Mutations in a minibinder designed against Prp

The target was the ribosomal processing cysteine protease Prp from Bacillota.

Target sequence: MISVTFFRKENEIDEITVSGHAGYADQGEDIICAAVSVLTISILNGLTEIVGRKDLCEVVKDGYTNFTVPKSSSELQNIKTETLLATYQLGIQGIKEAYGDYLKINEVKK

Starting minibinder: SSMEELLRAFLEAAGVQAERTKSPKLIAMLIKDARSLLQSLAKQKPKYKKKAEKIIEKAEKLEEKAKEGASREELRKGFRELKEEILKII

Co-folded model of the target and the binder:
Amino acid sequence: MISVTFFRKENEIDEITVSGHAGYADQGEDIICAAVSVLTISILNGLTEIVGRKDLCEVVKDGYTNFTVPKSSSELQNIKTETLLATYQLGIQGIKEAYGDYLKINEVKK
Amino acid sequence: SSMEELLRAFLEAAGVQAERTKSPKLIAMLIKDARSLLQSLAKQKPKYKKKAEKIIEKAEKLEEKAKEGASREELRKGFRELKEEILKII
Repeated sequence: MISVTFFRKENEIDEITVSGHAGYADQGEDIICAAVSVLTISILNGLTEIVGRKDLCEVVKDGYTNFTVPKSSSELQNIKTETLLATYQLGIQGIKEAYGDYLKINEVKK
Repeated sequence: SSMEELLRAFLEAAGVQAERTKSPKLIAMLIKDARSLLQSLAKQKPKYKKKAEKIIEKAEKLEEKAKEGASREELRKGFRELKEEILKII
């Protein structure tokens, strides 16, 4: 079971947790783990390389990854950040809809 | 339409991202995913079992090096080599 949790502050996503990559997955779950990993890392690279969020904070452990994106003084960066994170959420939702037995999505308001 | 096609697509996409990420631990996550997919393939199709053994062992060593603090560049090189070796057998 892979869990992706979206934390919202004032209706904006500012933190994401991905967990459940700790073990050796059953067949089928390993495909979902790989898809989630590539999507997650692609969005992180987009935030750092395209939007320029050098203030991105990450914690990576076995089976657990957390990312925090603080509010920027640049409103353009905040808009681009929210666009990428909302796109990531749509991608994760699509995987859940296709492979729901292996993926849990949580929403948390701060 | 097969596990080989999924593994190939994963390796191509993951290879691009491994070259861009600053975190060695995120590269190690991609190495672990490649190993897990290759292990699943070898379990499903015995023709890969022997050919995959050395590649799986190499991936396990890279994952251990990442836990020991291996550099981003070492893990990127490791991923490139793993990708090339896997693509040769599938």

All structures and binding outcomes described here were computed, not measured.

1. The binder mutations F10→L/R35→G left predicted binding essentially unchanged. In the first helix, F10 had rested on target A34 and V38, whereas the smaller leucine only grazed A34. Glycine in the second helix nearly lost touch with target Y24, but binder K32 and S36 gained hydrogen bonds to the target backbone, possibly compensating. The starting design remained the parent.

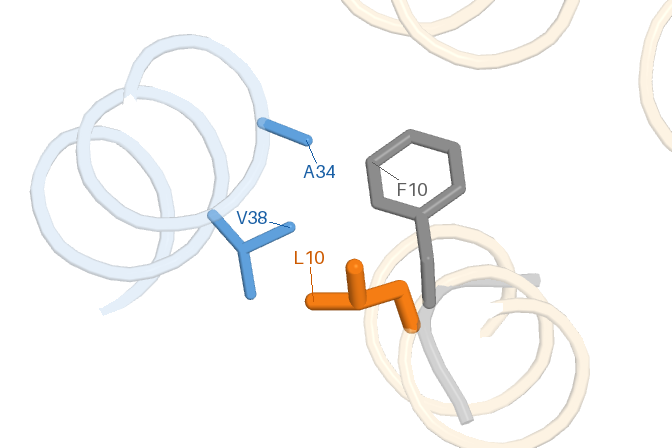
F10→L beside target A34 and V38, with the old side chain gray, the new one orange and target residues blue. Only one of the repeated predictions is pictured each time, with dashes for its possible hydrogen bonds; the text counts only contacts that most of the models share.

2. With Q17→I/Q44→F, predicted affinity decreased sharply. Q17, in the first helix, had touched target S42 and hydrogen-bonded to N45, while Q44, in the second, lay against target Q27. The variant could not be placed reliably. Both replacements lack glutamine's polar amide, and either could have been responsible.

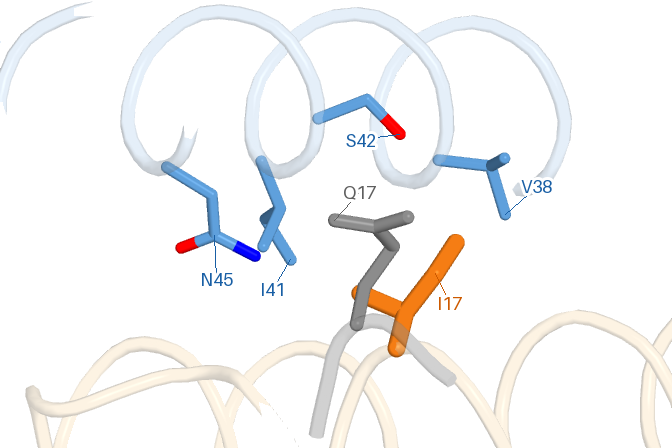
Q17→I with target V38, I41, S42 and N45.

3. The Q17→T/S40→D variant was a much poorer predicted binder, with no dependable binding geometry. Threonine is polar but may be too short to reach target N45 as glutamine had. In the second helix, S40 had hydrogen-bonded to target D30, which would probably repel an aspartate.

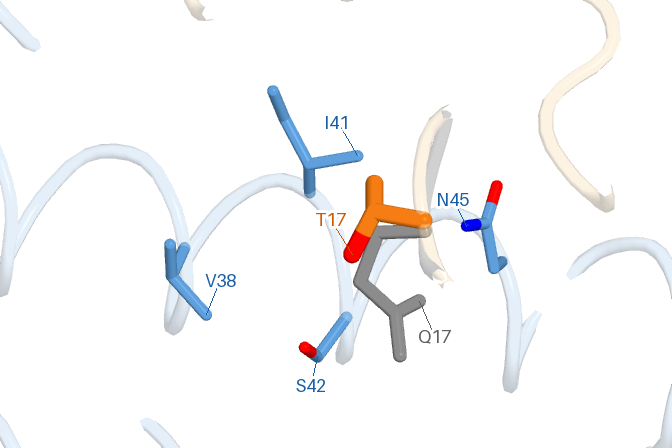
Q17→T, overlaid on the parent's pose, with target V38, I41, S42 and N45.

4. Computed binding went down steeply with Q17→V/K25→E, and the binder's placement was again uncertain. Valine's side chain cannot hydrogen-bond to target N45, while glutamate reversed a second-helix charge beside target V60. Every substitution of Q17 had accompanied a large loss, suggesting that its amide mattered, although none was tested alone.

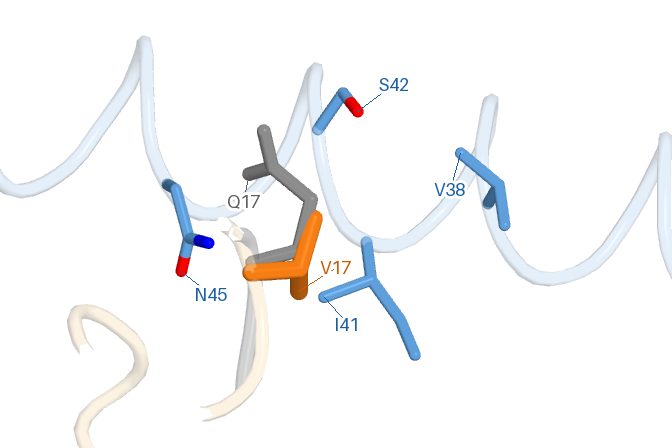
Q17→V, overlaid on the parent's pose, near target V38, I41, S42 and N45.

5. D33→I/L37→A, both in the second helix, was predicted to be very harmful. D33 had touched target A34 and hydrogen-bonded to S37, and L37 had covered target D30 and I31. No reliable complex emerged, plausibly because a polar anchor and a nonpolar contact were removed together.

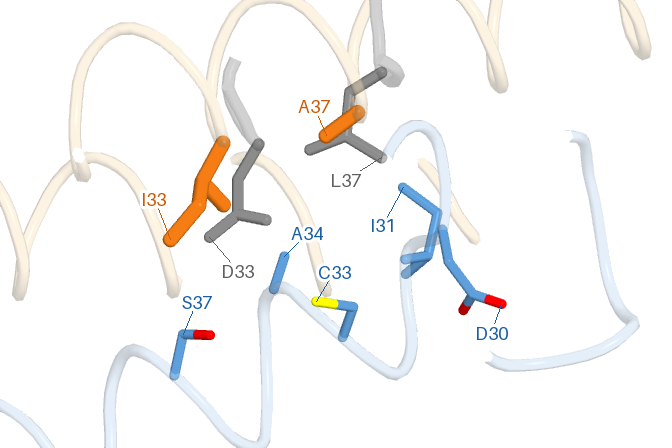
D33→I/L37→A with target D30, I31, C33, A34 and S37.

6. L6→I/M29→W improved predicted binding. In the second helix, methionine had contacted only target S37, whereas tryptophan reached V18, H21, C33, V36, S37 and T40. Binder T21 also gained contact with target I41. Since the first-helix isoleucine made less contact with target I31 than leucine had, the broad indole ring filling a hollow was the likelier source of the gain. This variant became the parent.

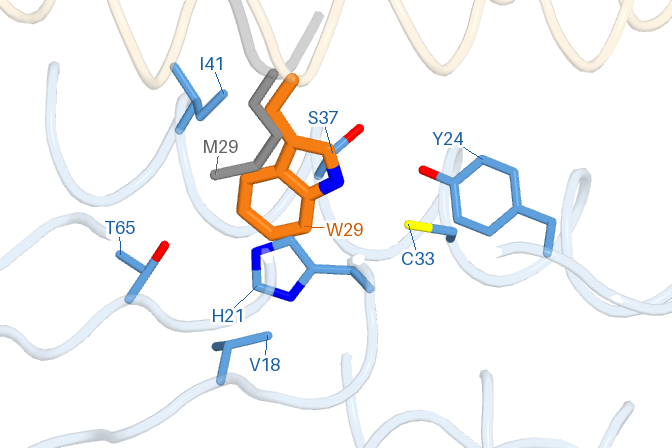
M29→W among target V18, H21, Y24, C33, S37, I41 and T65.

7. Predicted affinity increased with R20→P/K25→E, and both mutations were carried forward. In the loop between the first two helices, proline kept the contact with target N45 but gave up arginine's salt bridge to E49. Binder E25 still lay against target V60, and binder T21 left target I41. These contacts do not explain the gain, though proline may have stiffened the loop. Tolerance of E25 here pointed to Q17→V as the problem in trial 4.

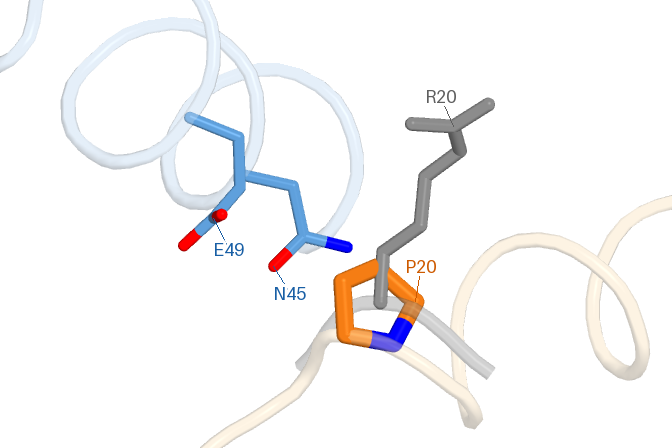
R20→P beside target N45 and E49.

8. P20→H/L26→D reduced predicted binding. Histidine preserved the loop's contact with target N45. In the second helix, L26 had sat against target I41 and V60; aspartate kept only I41 and lay close to target E58. Placing a carboxylate on a nonpolar patch, near another negative charge, probably accounted for much of the loss.

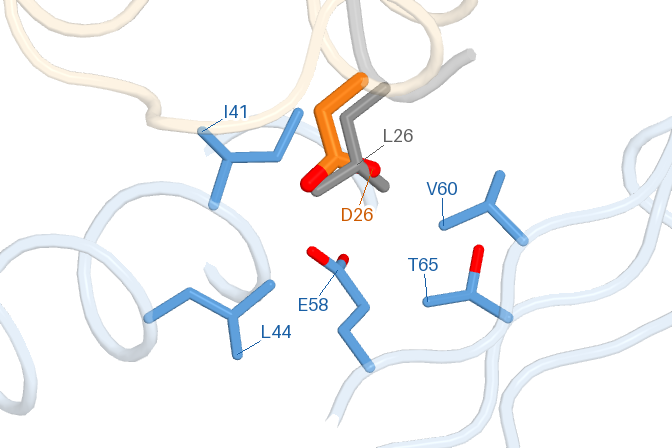
L26→D with target I41, L44, E58, V60 and T65.

9. D33→M/K67→A gave a poorer predicted binder. Methionine still touched target C33 and A34 but lost the hydrogen bond to S37, and alanine in the third helix removed a salt bridge to target D62. Binder W29 also lost contact with target C33. Packing alone apparently could not replace the polar interactions, though the two mutations' effects were not separated.

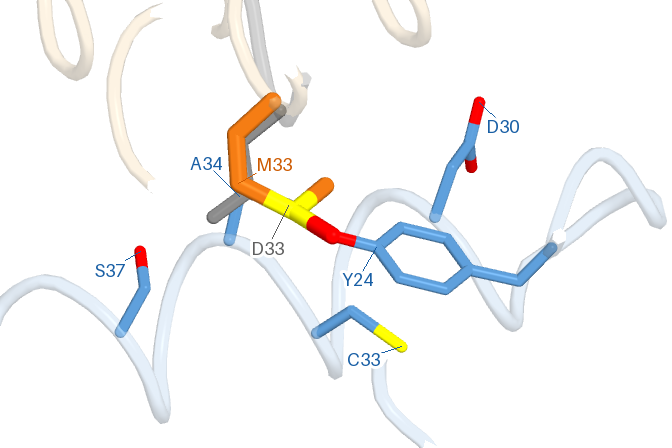
D33→M with target Y24, D30, C33, A34 and S37.

10. With K22→R/L37→R, computed binding went down greatly. Loop residue 22 exchanged a salt bridge to target E49 for contact with T48. R37 formed a salt bridge and a backbone hydrogen bond with target D30, but left I31. The binder shifted, and its W29 lost target V18, H21 and C33, suggesting that the new charge pair came at the expense of the overall fit.

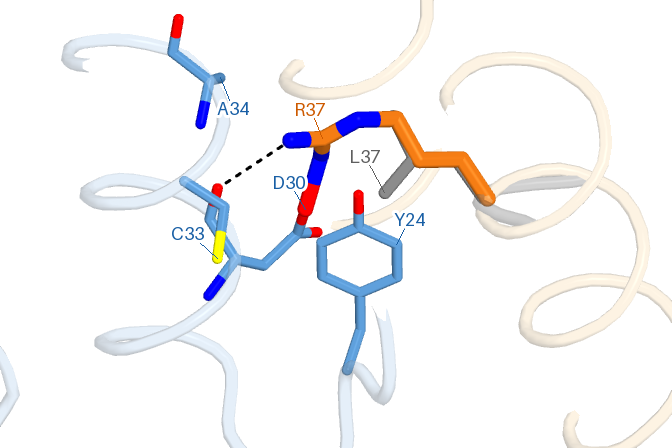
L37→R with target Y24, D30, C33 and A34, the parent overlaid on the new pose.

11. L37→R/E60→H also greatly reduced predicted binding. R37 again paired with target D30, while histidine in the third helix lost glutamate's hydrogen bond to target Y24. The binder moved, separating its P20, L26 and W29 from target N45, V60 and H21, respectively. A shift in both trials implicated the shared arginine, which may be too long for this site.

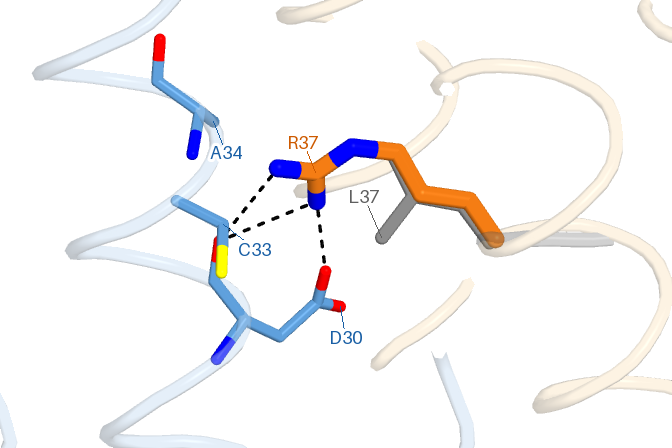
L37→R with target D30, C33 and A34, the parent overlaid on the new pose.

12. Predicted affinity decreased markedly with E25→N/W29→A. Asparagine retained contact with target V60 and added a hydrogen bond to its backbone, but alanine kept none of tryptophan's contacts. Emptying that hollow was the most plausible cause, consistent with trial 6.

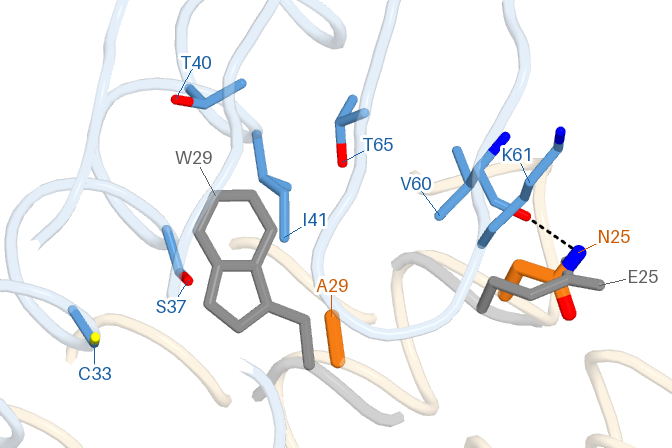
E25→N/W29→A with target C33, S37, T40, I41, V60 and T65.

13. L37→N/Q39→V was predicted to be strongly harmful. Asparagine hydrogen-bonded to the backbone of target D30 but no longer touched I31, and valine, also in the second helix, lost glutamine's contact with target Y24. Binder K32 and D33 picked up Y24, evidently without making up the difference. As with arginine, a polar bond seemed a poor exchange for leucine's nonpolar fit.

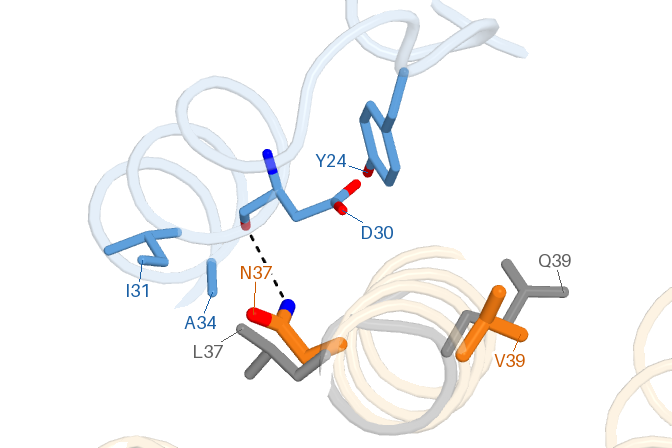
L37→N/Q39→V with target Y24, D30, I31 and A34.

14. The D33→R/Q39→H variant was a far poorer predicted binder and could not be positioned with confidence. Arginine put a long, positive side chain where a short acid had bonded to target S37, and may not have fitted. Replacing Q39, which had touched target Y24, could also have contributed.

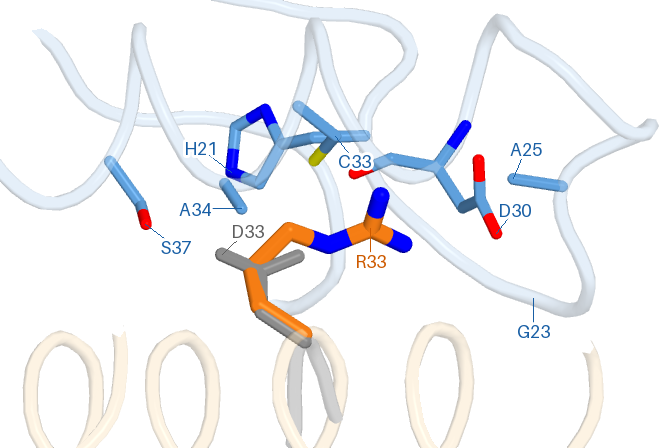
D33→R, overlaid on the parent's pose, with target H21, D30, C33, A34 and S37.

15. Computed binding went up with K32→H/K47→E, which became the parent. In the second helix, histidine moved a hydrogen bond from the backbone of target H21 to that of G23. Binder D33 gained a hydrogen bond to target H21, as did binder S23 to target E58. Binder W29 traded target C33 and V36 for T65, and binder L26 lost target V60. E47, in the third helix, made no lasting contact, so the rearranged hydrogen bonds were the likelier explanation, although an effect of overall charge remained possible.

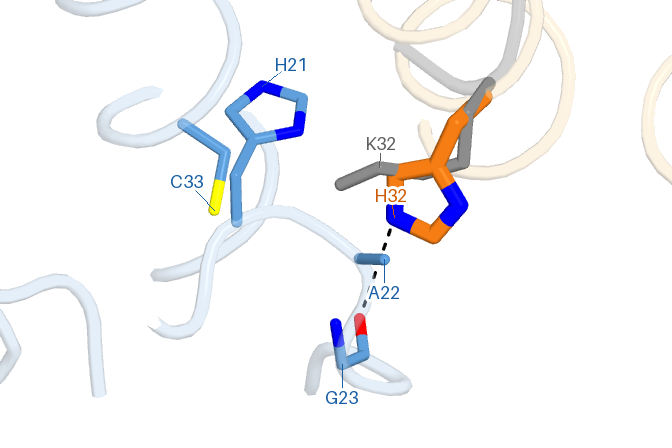
K32→H with target H21, A22, G23 and C33.

16. L30→Q/L37→E severely reduced predicted binding and left no trustworthy model of the complex. Both second-helix leucines had covered nonpolar side chains, L30 on target I41 and L37 on target I31. Polar replacements probably suited these surfaces poorly, and glutamate may also have been repelled by target D30.

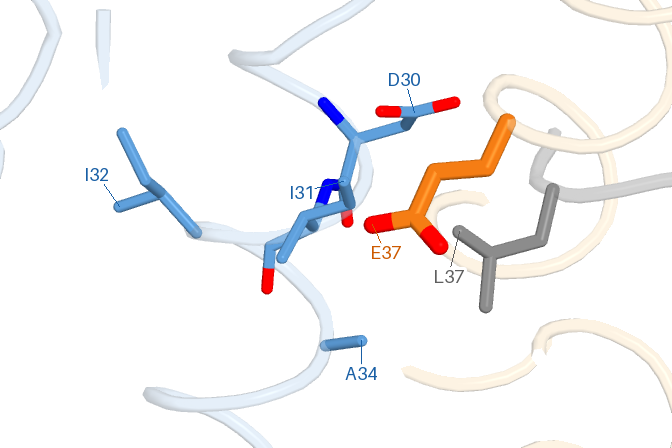
L37→E, overlaid on the parent's pose, with target D30, I31, I32 and A34.

The best design came from trial 15. It carried L6→I/R20→P/K25→E/M29→W/K32→H/K47→E and was a far better predicted binder than the starting design.

Final sequence: SSMEEILRAFLEAAGVQAEPTKSPELIAWLIHDARSLLQSLAKQKPEYKKKAEKIIEKAEKLEEKAKEGASREELRKGFRELKEEILKII

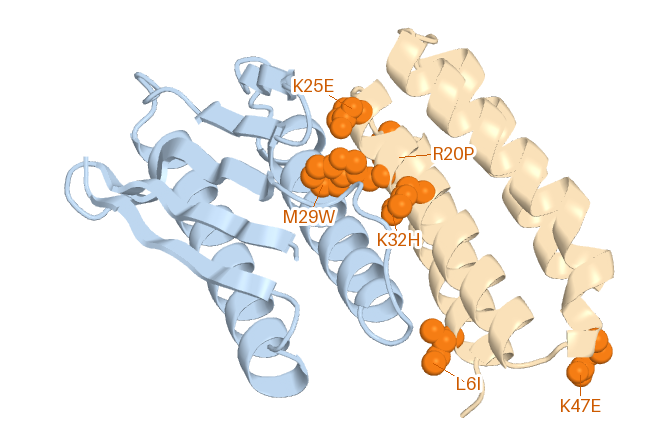
The final complex, with the target pale blue, the binder pale orange and side chains that differ from the start as orange spheres.

The predictions favor a binder whose second helix presents a large aromatic ring at position 29, against target V18, H21, S37, T40 and T65. They also favor leucines at 26 and 30 over target I41, and at 37 over target I31. The preferred polar residues are glutamine at 17 for target N45, aspartate at 33 for target H21 and S37, and histidine at 32 for the backbone of target G23. Proline appears to suit loop position 20. Because mutations were made in pairs, each of these preferences is an inference.

The predictions disfavor shrinking binder W29, replacing binder Q17 or D33, and placing acids at 26 or 40, beside target E58 or D30. Most consistently, they disfavor small, polar or charged replacements for binder L37, even those that form a new bond to the target.